The starting design is a 71-residue helical minibinder that sits against a lysine- and arginine-rich face of its target, a phage-related protein from Gammaproteobacteria (possibly a single domain of it). Every structure and binding outcome here comes from computation, not experiment.

Target sequence: MQIFCLAANNNESTPTSSSLCDFMQHISTKLASAIEKKFRAYQALNDIYTCNSLKILNPKIWGYKGTIYKLRVDSGKESARILFMRDKNKDIIVLHAFLKKTRKTPKKDADIAMQNFTAACNGAKLQSLFTE

Starting design: NEISEYVDKNEETISEETLKEFIIIYLIEAYSKGKISEEDFIEFLSAVILGIDADMEFYLELFDYLDGLLN

Predicted starting complex, target first:
């Protein structure tokens, strides 16, 4: 199981992979480590279904076809949501991440994840999310 | 509409029980008006009644979806 995100586009004004990189750089080191530890656990188990903190972005409510997973990662007072999909090889593609500040998924964050979902399904370039 | 206004003003404090009651009212209305299919009606109603894969985040998101269809 590999962990990807969308690749940064050189000379593009669209910062989709840049916004995920910005998120990872601007959250606490503790939260960033907790996020990586969670995905490394998925790799080691080769399975994502062993955790009750995994939900979905409901496709009927949000108006898309497919499955976008919504992972909760808490560290201290911070709570992150990591929106990701699985490809045909069952590898993980992280689409978007944000700090949870309200009781529901913000429309802006769901829209970014769905745009990136479509891009990934249409063959957008990928890169490894973590080193190694 | 009174339901929409109440939920908007009380989004962070509304109880699960009250929100579920409003969702059921909205599901019946949306289905009767042809805004959702029978399949979607059964699926959402089952989730609310049985609590399958449902939490406050889901209930708020479902309510907003139905409110957008009806208002």
């Amino acid at each position: 199981m590999q962990i990807f995100c969308l690749a940064a586009n050189n000379n593009e004004s669209t910062p989709t992979s840049s916004s995920l990189c910005d998120f990872m750089q601007h959250i606490s080191t503790k939260l960033a480590s907790a996020i990586e530890k969670k995905f490394r656990a998925y790799q080691a188990l080769n399975d994502i279904y062993t955790c009750n903190s995994l939900k979905i972005l409901n496709p009927k409510i949000w108006g898309y076809k497919g499955t976008i997973y919504k992972l909760r990662v808490d560290s201290g007072k911070e709570s992150a949501r990591i929106l990701f999909m699985r490809d045909k090889n069952k590898d993980i593609i992280v689409l978007h991440a944000f700090l949870k500040k309200t009781r529901k998924t913000p429309k802006k964050d769901a829209d970014i994840a769905m745009q990136n979902f479509t891009a990934a399904c249409n063959g957008a370039k990928l890169q490894s999310l973590f080193t190694e | 509409n009174e339901i929409s206004e109440y939920v908007d003003k009380n989004e962070e404090t509304i109880s699960e029980e009250t929100l579920k009651e409003f969702i059921i009212i909205y599901l019946i209305e949306a289905y009767s008006k042809g805004k959702i299919s029978e399949e979607d009606f059964i699926e959402f109603l089952s989730a609310v009644i049985l609590g399958i894969d449902a939490d406050m985040e889901f209930y708020l998101e479902l309510f907003d979806y139905l409110d957008g269809l009806l208002n």

Binder helix 3 pairs Asp40 and Glu43 with target Lys60, while binder Phe44 joins Phe58, Leu62 and Tyr65 of helix 4 around target Ile61. Helix 4 also presents Glu57, Glu61 and Asp64 to a basic patch comprising target Lys70, Arg81 and Lys104. A binder loop carrying Glu11, Glu12 and Ile14 hydrogen bonds through its backbone to target Arg103. Each design below mutates the current lead, initially this starting design.

With p.Glu12Gln, affinity for the target will probably stay put. Binder Gln12 keeps the backbone hydrogen bond and packing that glutamate makes with target Arg103, and binder Met56 also comes to rest on that arginine. The negative charge at position 12 appears dispensable, and the lead is unchanged.

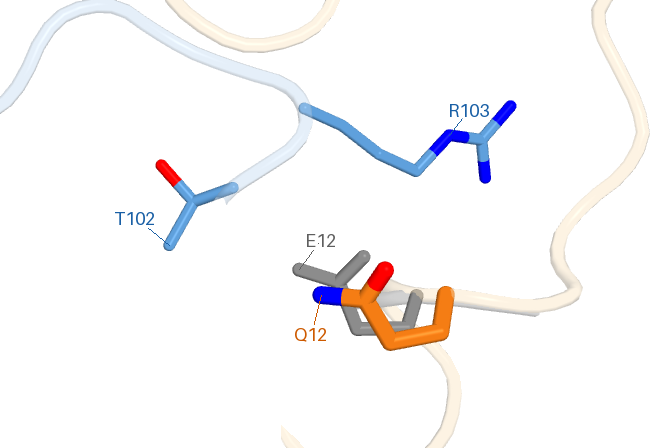
Close-up of p.Glu12Gln with target Thr102 and Arg103, showing the old side chain in gray, the new one in orange and target residues in blue. Dashes in these pictures mark polar contacts in a single prediction; only those that persist from model to model count as bonds in the text.

In models of the complex, the p.Glu12Ala and p.Glu57Gln design binds less favorably than the current lead. Binder Ala12 lets go of target Arg103. Binder Gln57 loses the salt bridges to target Lys70 and Arg81 and the contacts with Lys104 and Thr105, merely grazing target Lys55 as the binder shifts. Neutralizing an acid within a basic patch is a plausible cause, although the two mutations are not separated.

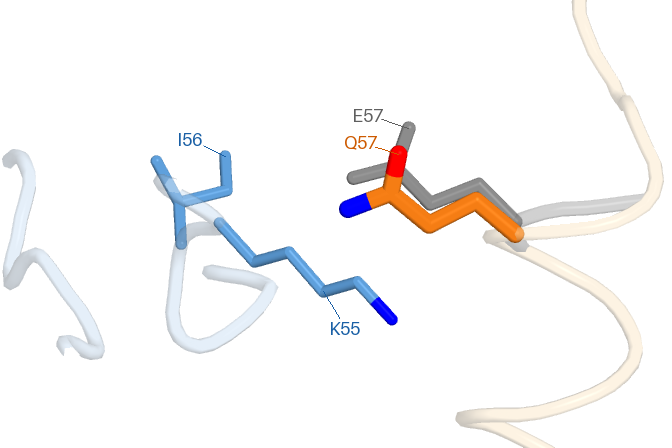
The p.Glu57Gln site with target Lys55 and Ile56, the old binder overlaid on the new pose.

When p.Glu11Ile is introduced into the current lead, predicted binding holds about steady. Binder Ile11 gives up the salt bridge and packing with target Lys104 but retains the backbone hydrogen bond to target Arg103, which may be this position's main contribution. Binder Phe44 and Glu57 also shed some contacts. The mutation is not adopted.

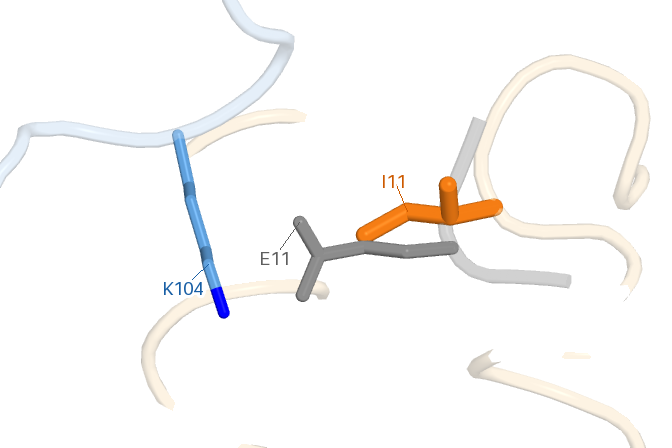
Close-up of p.Glu11Ile with target Lys104.

Predicted affinity after p.Glu43Trp and p.Leu60Lys is reduced. Binder Trp43 still lies against target Lys60 but cannot form the salt bridge. The binder's new lysine loses leucine's packing against target Arg103 and Lys104, perhaps through repulsion between like charges, and the binder repositions. Either mutation could account for the decline.

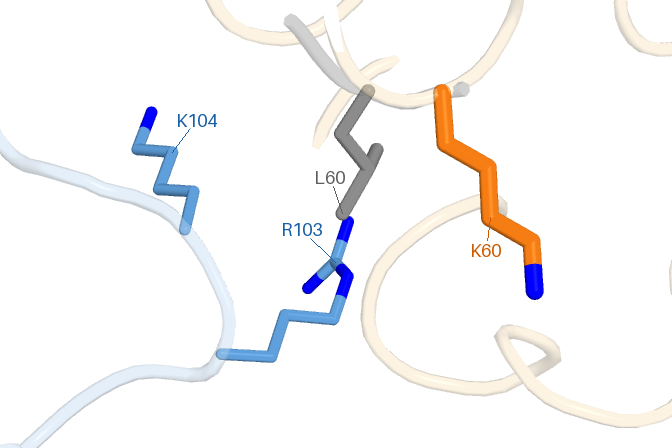
Close-up of p.Leu60Lys with target Arg103 and Lys104.

For p.Leu62Val, the computed call is weaker binding than the current lead. Binder Leu62 packs against target Ile61, whereas the shorter valine hardly reaches it, and binder Phe58 loses its hold on Ile61 too. A new salt bridge from binder Asp55 to target Lys55 apparently does not compensate for the loosened hydrophobic cluster.

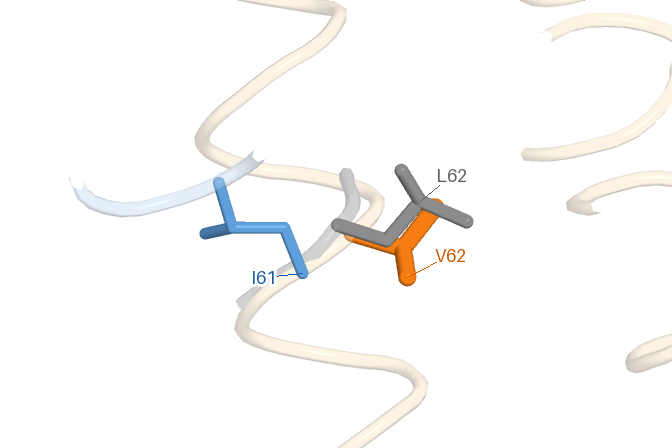
Close-up of p.Leu62Val with target Ile61.

Against the current lead, p.Phe44Gln likely loses on binding by a wide margin. Binder Phe44 covers target Lys60 and Ile61, and with glutamine there the binder cannot be placed reliably. No new contacts can be read, but the result suggests that this site needs a large nonpolar side chain, possibly to support the binder's own fold as well.

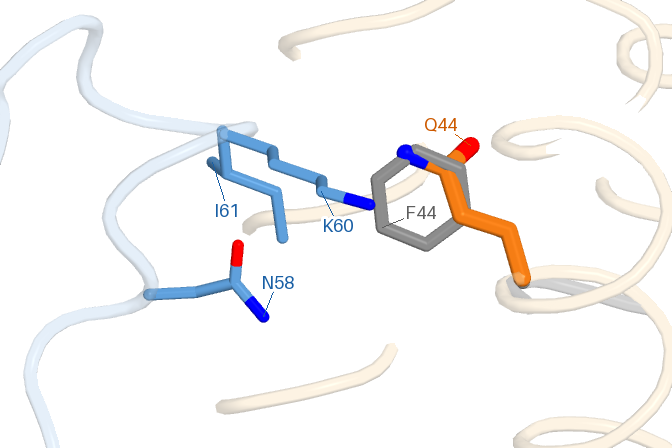
The p.Phe44Gln variant overlaid on the earlier design's pose, with target Asn58, Lys60 and Ile61.

With p.Glu57Trp, affinity will probably decrease sharply. Binder Glu57 forms salt bridges with target Lys70 and Arg81 and hydrogen bonds to target Thr105, whereas the tryptophan design has no dependable binding mode. A bulky, uncharged ring is presumably a poor match for this cluster of positive charges.

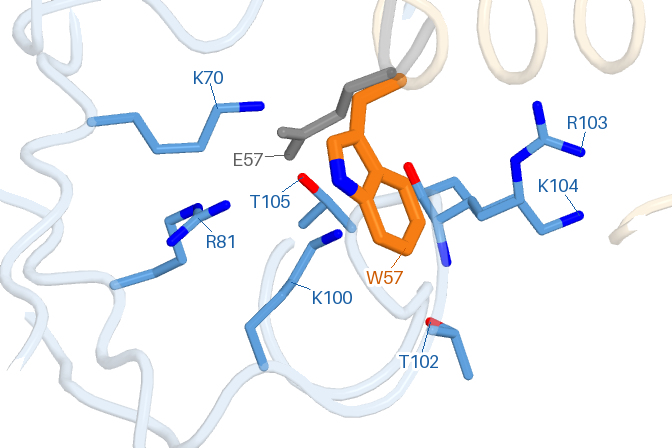
The p.Glu57Trp variant overlaid on the earlier design's pose, with target Lys70, Arg81, Lys100 and Thr102 to Thr105.

In the modelled complex, the p.Glu12Asp design binds less favorably than the current lead. Binder Asp12 keeps the charge but no longer holds target Arg103. The pose changes, with binder Glu11 leaving target Lys104 to pair with Arg103, as binder Asp8 also does. Since glutamine is tolerated, reach may matter more than charge at position 12 in this background.

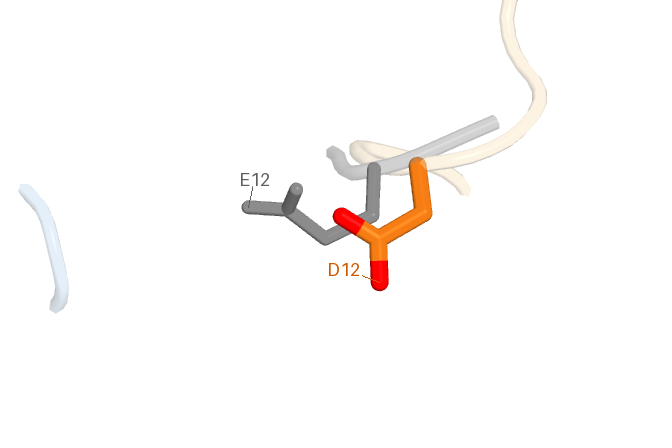
The p.Glu12Asp site, with the old binder overlaid on the new pose and no target residue near enough to draw.

When p.Leu60Phe and p.Leu69Lys are introduced together, predicted binding improves. Binder Phe60 rests on target Arg103, where leucine touches both Arg103 and Lys104, and position 69 makes no lasting target contact before or after. Binder Glu39 gains a salt bridge to target Lys60 and binder Glu61 meets target Lys104, while the binder loop loses its Lys104 contacts and the Glu12 backbone bond to Arg103. An aromatic ring suits arginine's flat guanidinium group, but neither mutation is tested alone. Both are carried forward in the new lead.

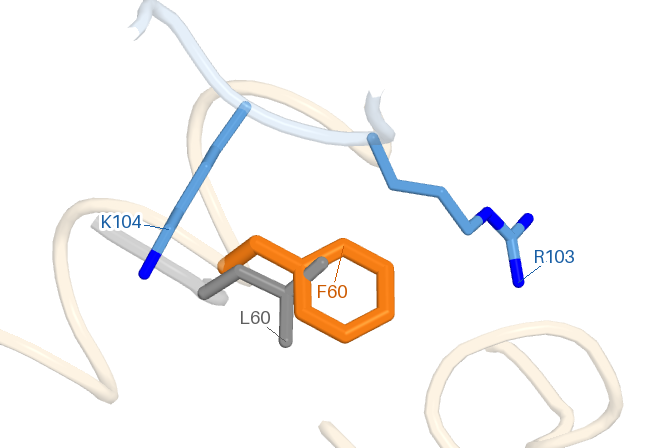
Close-up of p.Leu60Phe with target Arg103 and Lys104.

Predicted affinity after p.Glu12Asp, now made in this new lead, is essentially unchanged. Binder Glu12 only brushes target Arg103 here, and Asp12 restores a backbone hydrogen bond to it. The earlier penalty is absent, perhaps because glutamate now has little contact to lose. The lead keeps Glu12.

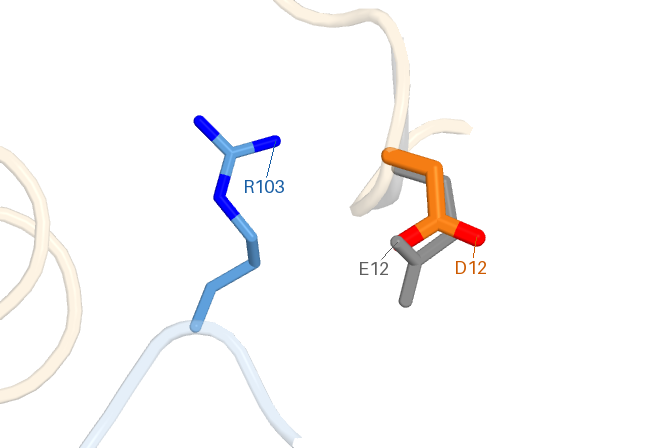
Close-up of p.Glu12Asp with target Arg103.

For p.Glu61Asp, the computed call is stronger binding than the current lead. The shorter binder side chain gives up its salt bridge to target Lys70, its hydrogen bonds to Thr105 and its packing on Lys104, and lies against target Ile61 as well as Trp62. Meanwhile, binder Glu57 gains a salt bridge to target Lys100, and the binder loop recovers contacts with target Arg103 and Lys104. The local losses do not explain the gain, which may come from better seating of these neighbors. Asp61 is carried forward.

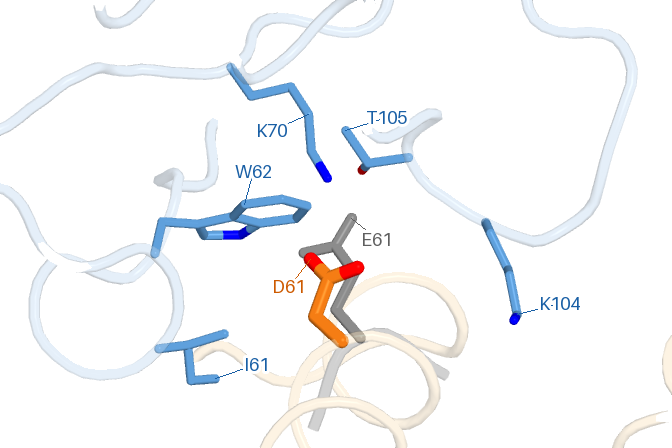
Close-up of p.Glu61Asp with target Ile61, Trp62, Lys70, Lys104 and Thr105.

Against the current lead, p.Ile14Arg with p.Phe58Ala likely loses heavily on binding. Binder Ala58 cannot reach target Ile61 as the ring does. Binder Arg14 loses its backbone hydrogen bond to target Arg103, as do binder Glu11 and Glu12. A gap in the hydrophobic cluster and a positive charge near Arg103 could both contribute, in unknown proportions.

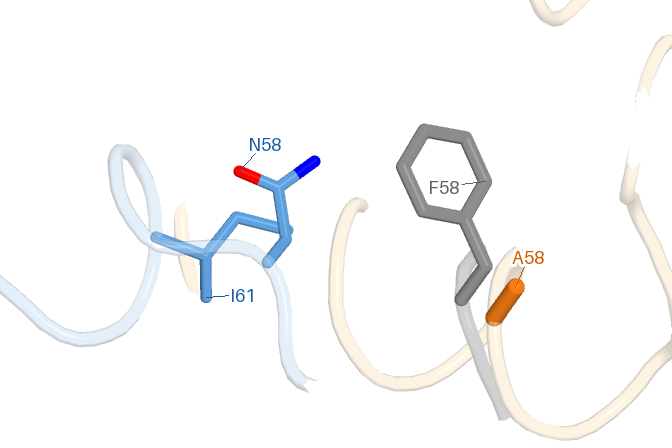
Close-up of p.Phe58Ala with target Asn58 and Ile61.

With p.Asp53Trp and p.Asp64Glu, affinity will probably decrease. Binder Asp53 only skims target Lys55, and tryptophan adds no more than glancing contact with target Tyr49 and Leu54. Binder Glu64 keeps the salt bridge to target Lys104 and adds packing there, while binder Glu12 stops packing against target Arg103. These modest changes do not clearly explain the decline.

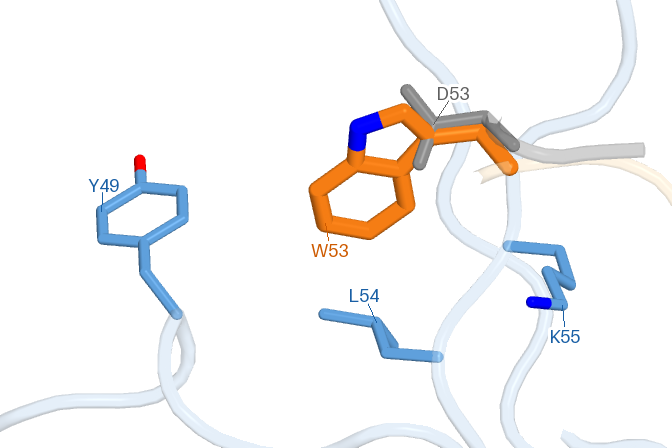
Close-up of p.Asp53Trp with target Tyr49, Leu54 and Lys55.

In models of the complex, the p.Asp53Asn design binds about as favorably as the current lead. Binder Asn53 stays at the rim, lightly touching target Thr50 as well as Lys55, so the charge here seems to contribute little. The lead retains Asp53.

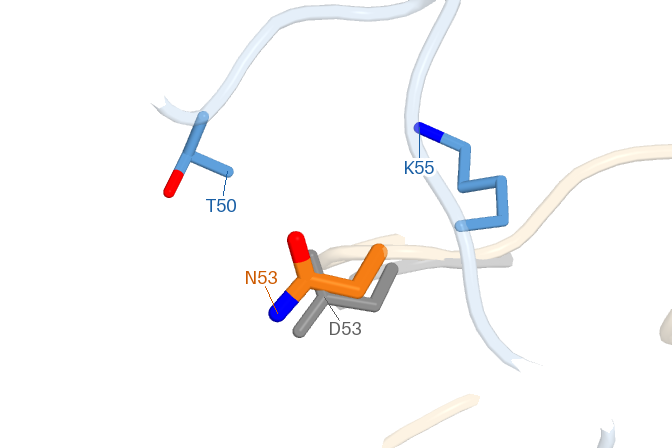
Close-up of p.Asp53Asn with target Thr50 and Lys55.

When p.Glu11Gln and p.Asp64Glu are introduced into the current lead, predicted binding declines. Binder Gln11 keeps its backbone bond to target Arg103 but loses the packing and salt bridge with target Lys104. Binder Glu64 again lies against Lys104, and binder Glu12 again loses its packing on Arg103. Both designs containing Glu64 fare worse, which casts suspicion on the longer acid without isolating it.

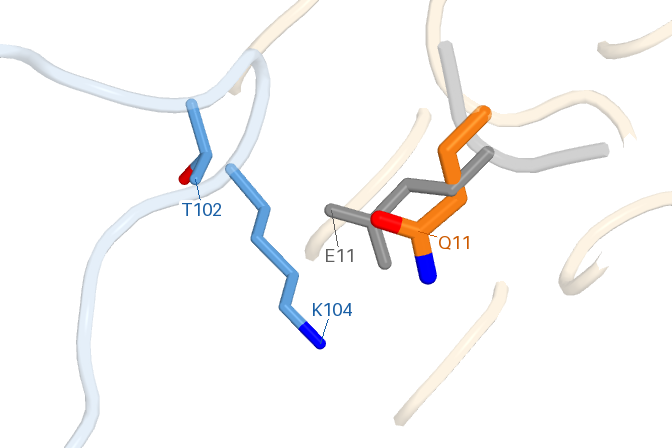
Close-up of p.Glu11Gln with target Thr102 and Lys104.

Predicted affinity after p.Asp40Leu and p.Glu57Tyr is greatly reduced. In the lead, binder Asp40 pairs with target Lys60, and binder Glu57 with target Lys70, Arg81 and Lys100. With both acids removed, no trustworthy placement emerges. The result echoes that of tryptophan at position 57, although the loss of Asp40 may add to it.

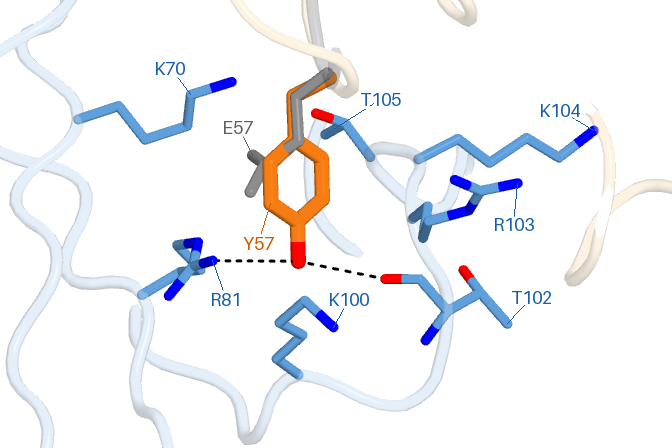
Close-up of p.Glu57Tyr with target Lys70, Arg81, Lys100 and Thr102 to Thr105.

Against the current lead, p.Glu11Ile likely wins on binding. Binder Ile11 forfeits the salt bridge to target Lys104 but this time stays packed against it, and keeps the backbone bond to target Arg103. Binder Glu12 adds a hydrogen bond to the Arg103 backbone, while target Trp62 gains a hydrogen bond from binder Asp61 and packing from binder Leu70. The same mutation is neutral in the starting design, so the intervening mutations may position isoleucine to use the nonpolar stem of Lys104. Ile11 is kept.

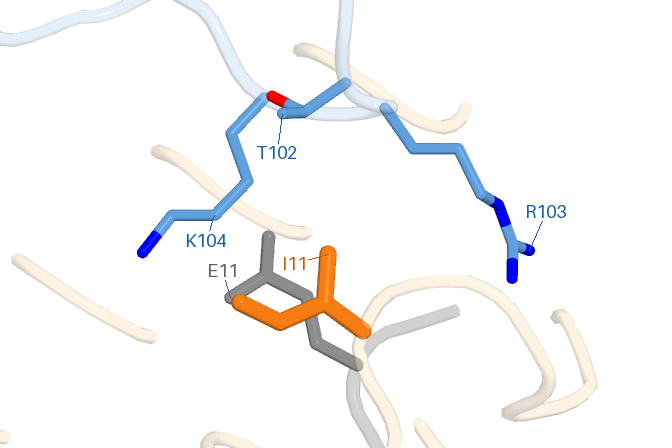
Close-up of p.Glu11Ile with target Thr102, Arg103 and Lys104.

The best design overall combines p.Glu11Ile, p.Leu60Phe, p.Glu61Asp and p.Leu69Lys. It is predicted to bind far better than the starting design, and its interface is modelled with confidence.

Final design: NEISEYVDKNIETISEETLKEFIIIYLIEAYSKGKISEEDFIEFLSAVILGIDADMEFYFDLFDYLDGKLN

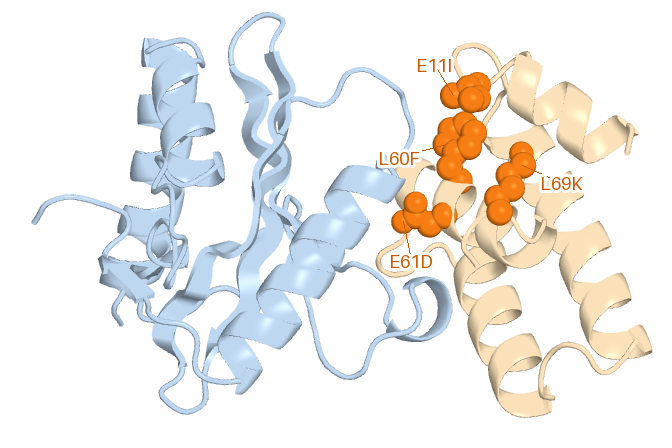
The whole final complex, with the target in pale blue, the binder in pale orange and side chains that differ from the start as orange spheres.

The predictions favor a binder that surrounds target Ile61 with large hydrophobic side chains, here Phe44, Phe58, Leu62 and Tyr65, and meets the neighboring positive charges with acids. Binder Glu57, facing target Lys70, Arg81 and Lys100, is the best supported of these, since every design replacing it fares worse. Binder Asp40 and Glu43 at target Lys60, and binder Asp64 at target Lys104, also appear worth keeping, though each is mutated only alongside another position. The short Asp61 is preferred to glutamate beside target Trp62.

At target Arg103 and Lys104, the favored arrangement keeps the backbone hydrogen bonds of binder residues 11, 12 and 14 and supplies nonpolar packing from Phe60 and Ile11. Phe60 is supported only together with Lys69, and Ile11 helps only in the later background. The predictions argue against smaller or polar residues in the hydrophobic cluster, aromatic residues at binder position 57 and, more tentatively, a longer acid at position 64 or positive charges facing target Arg103.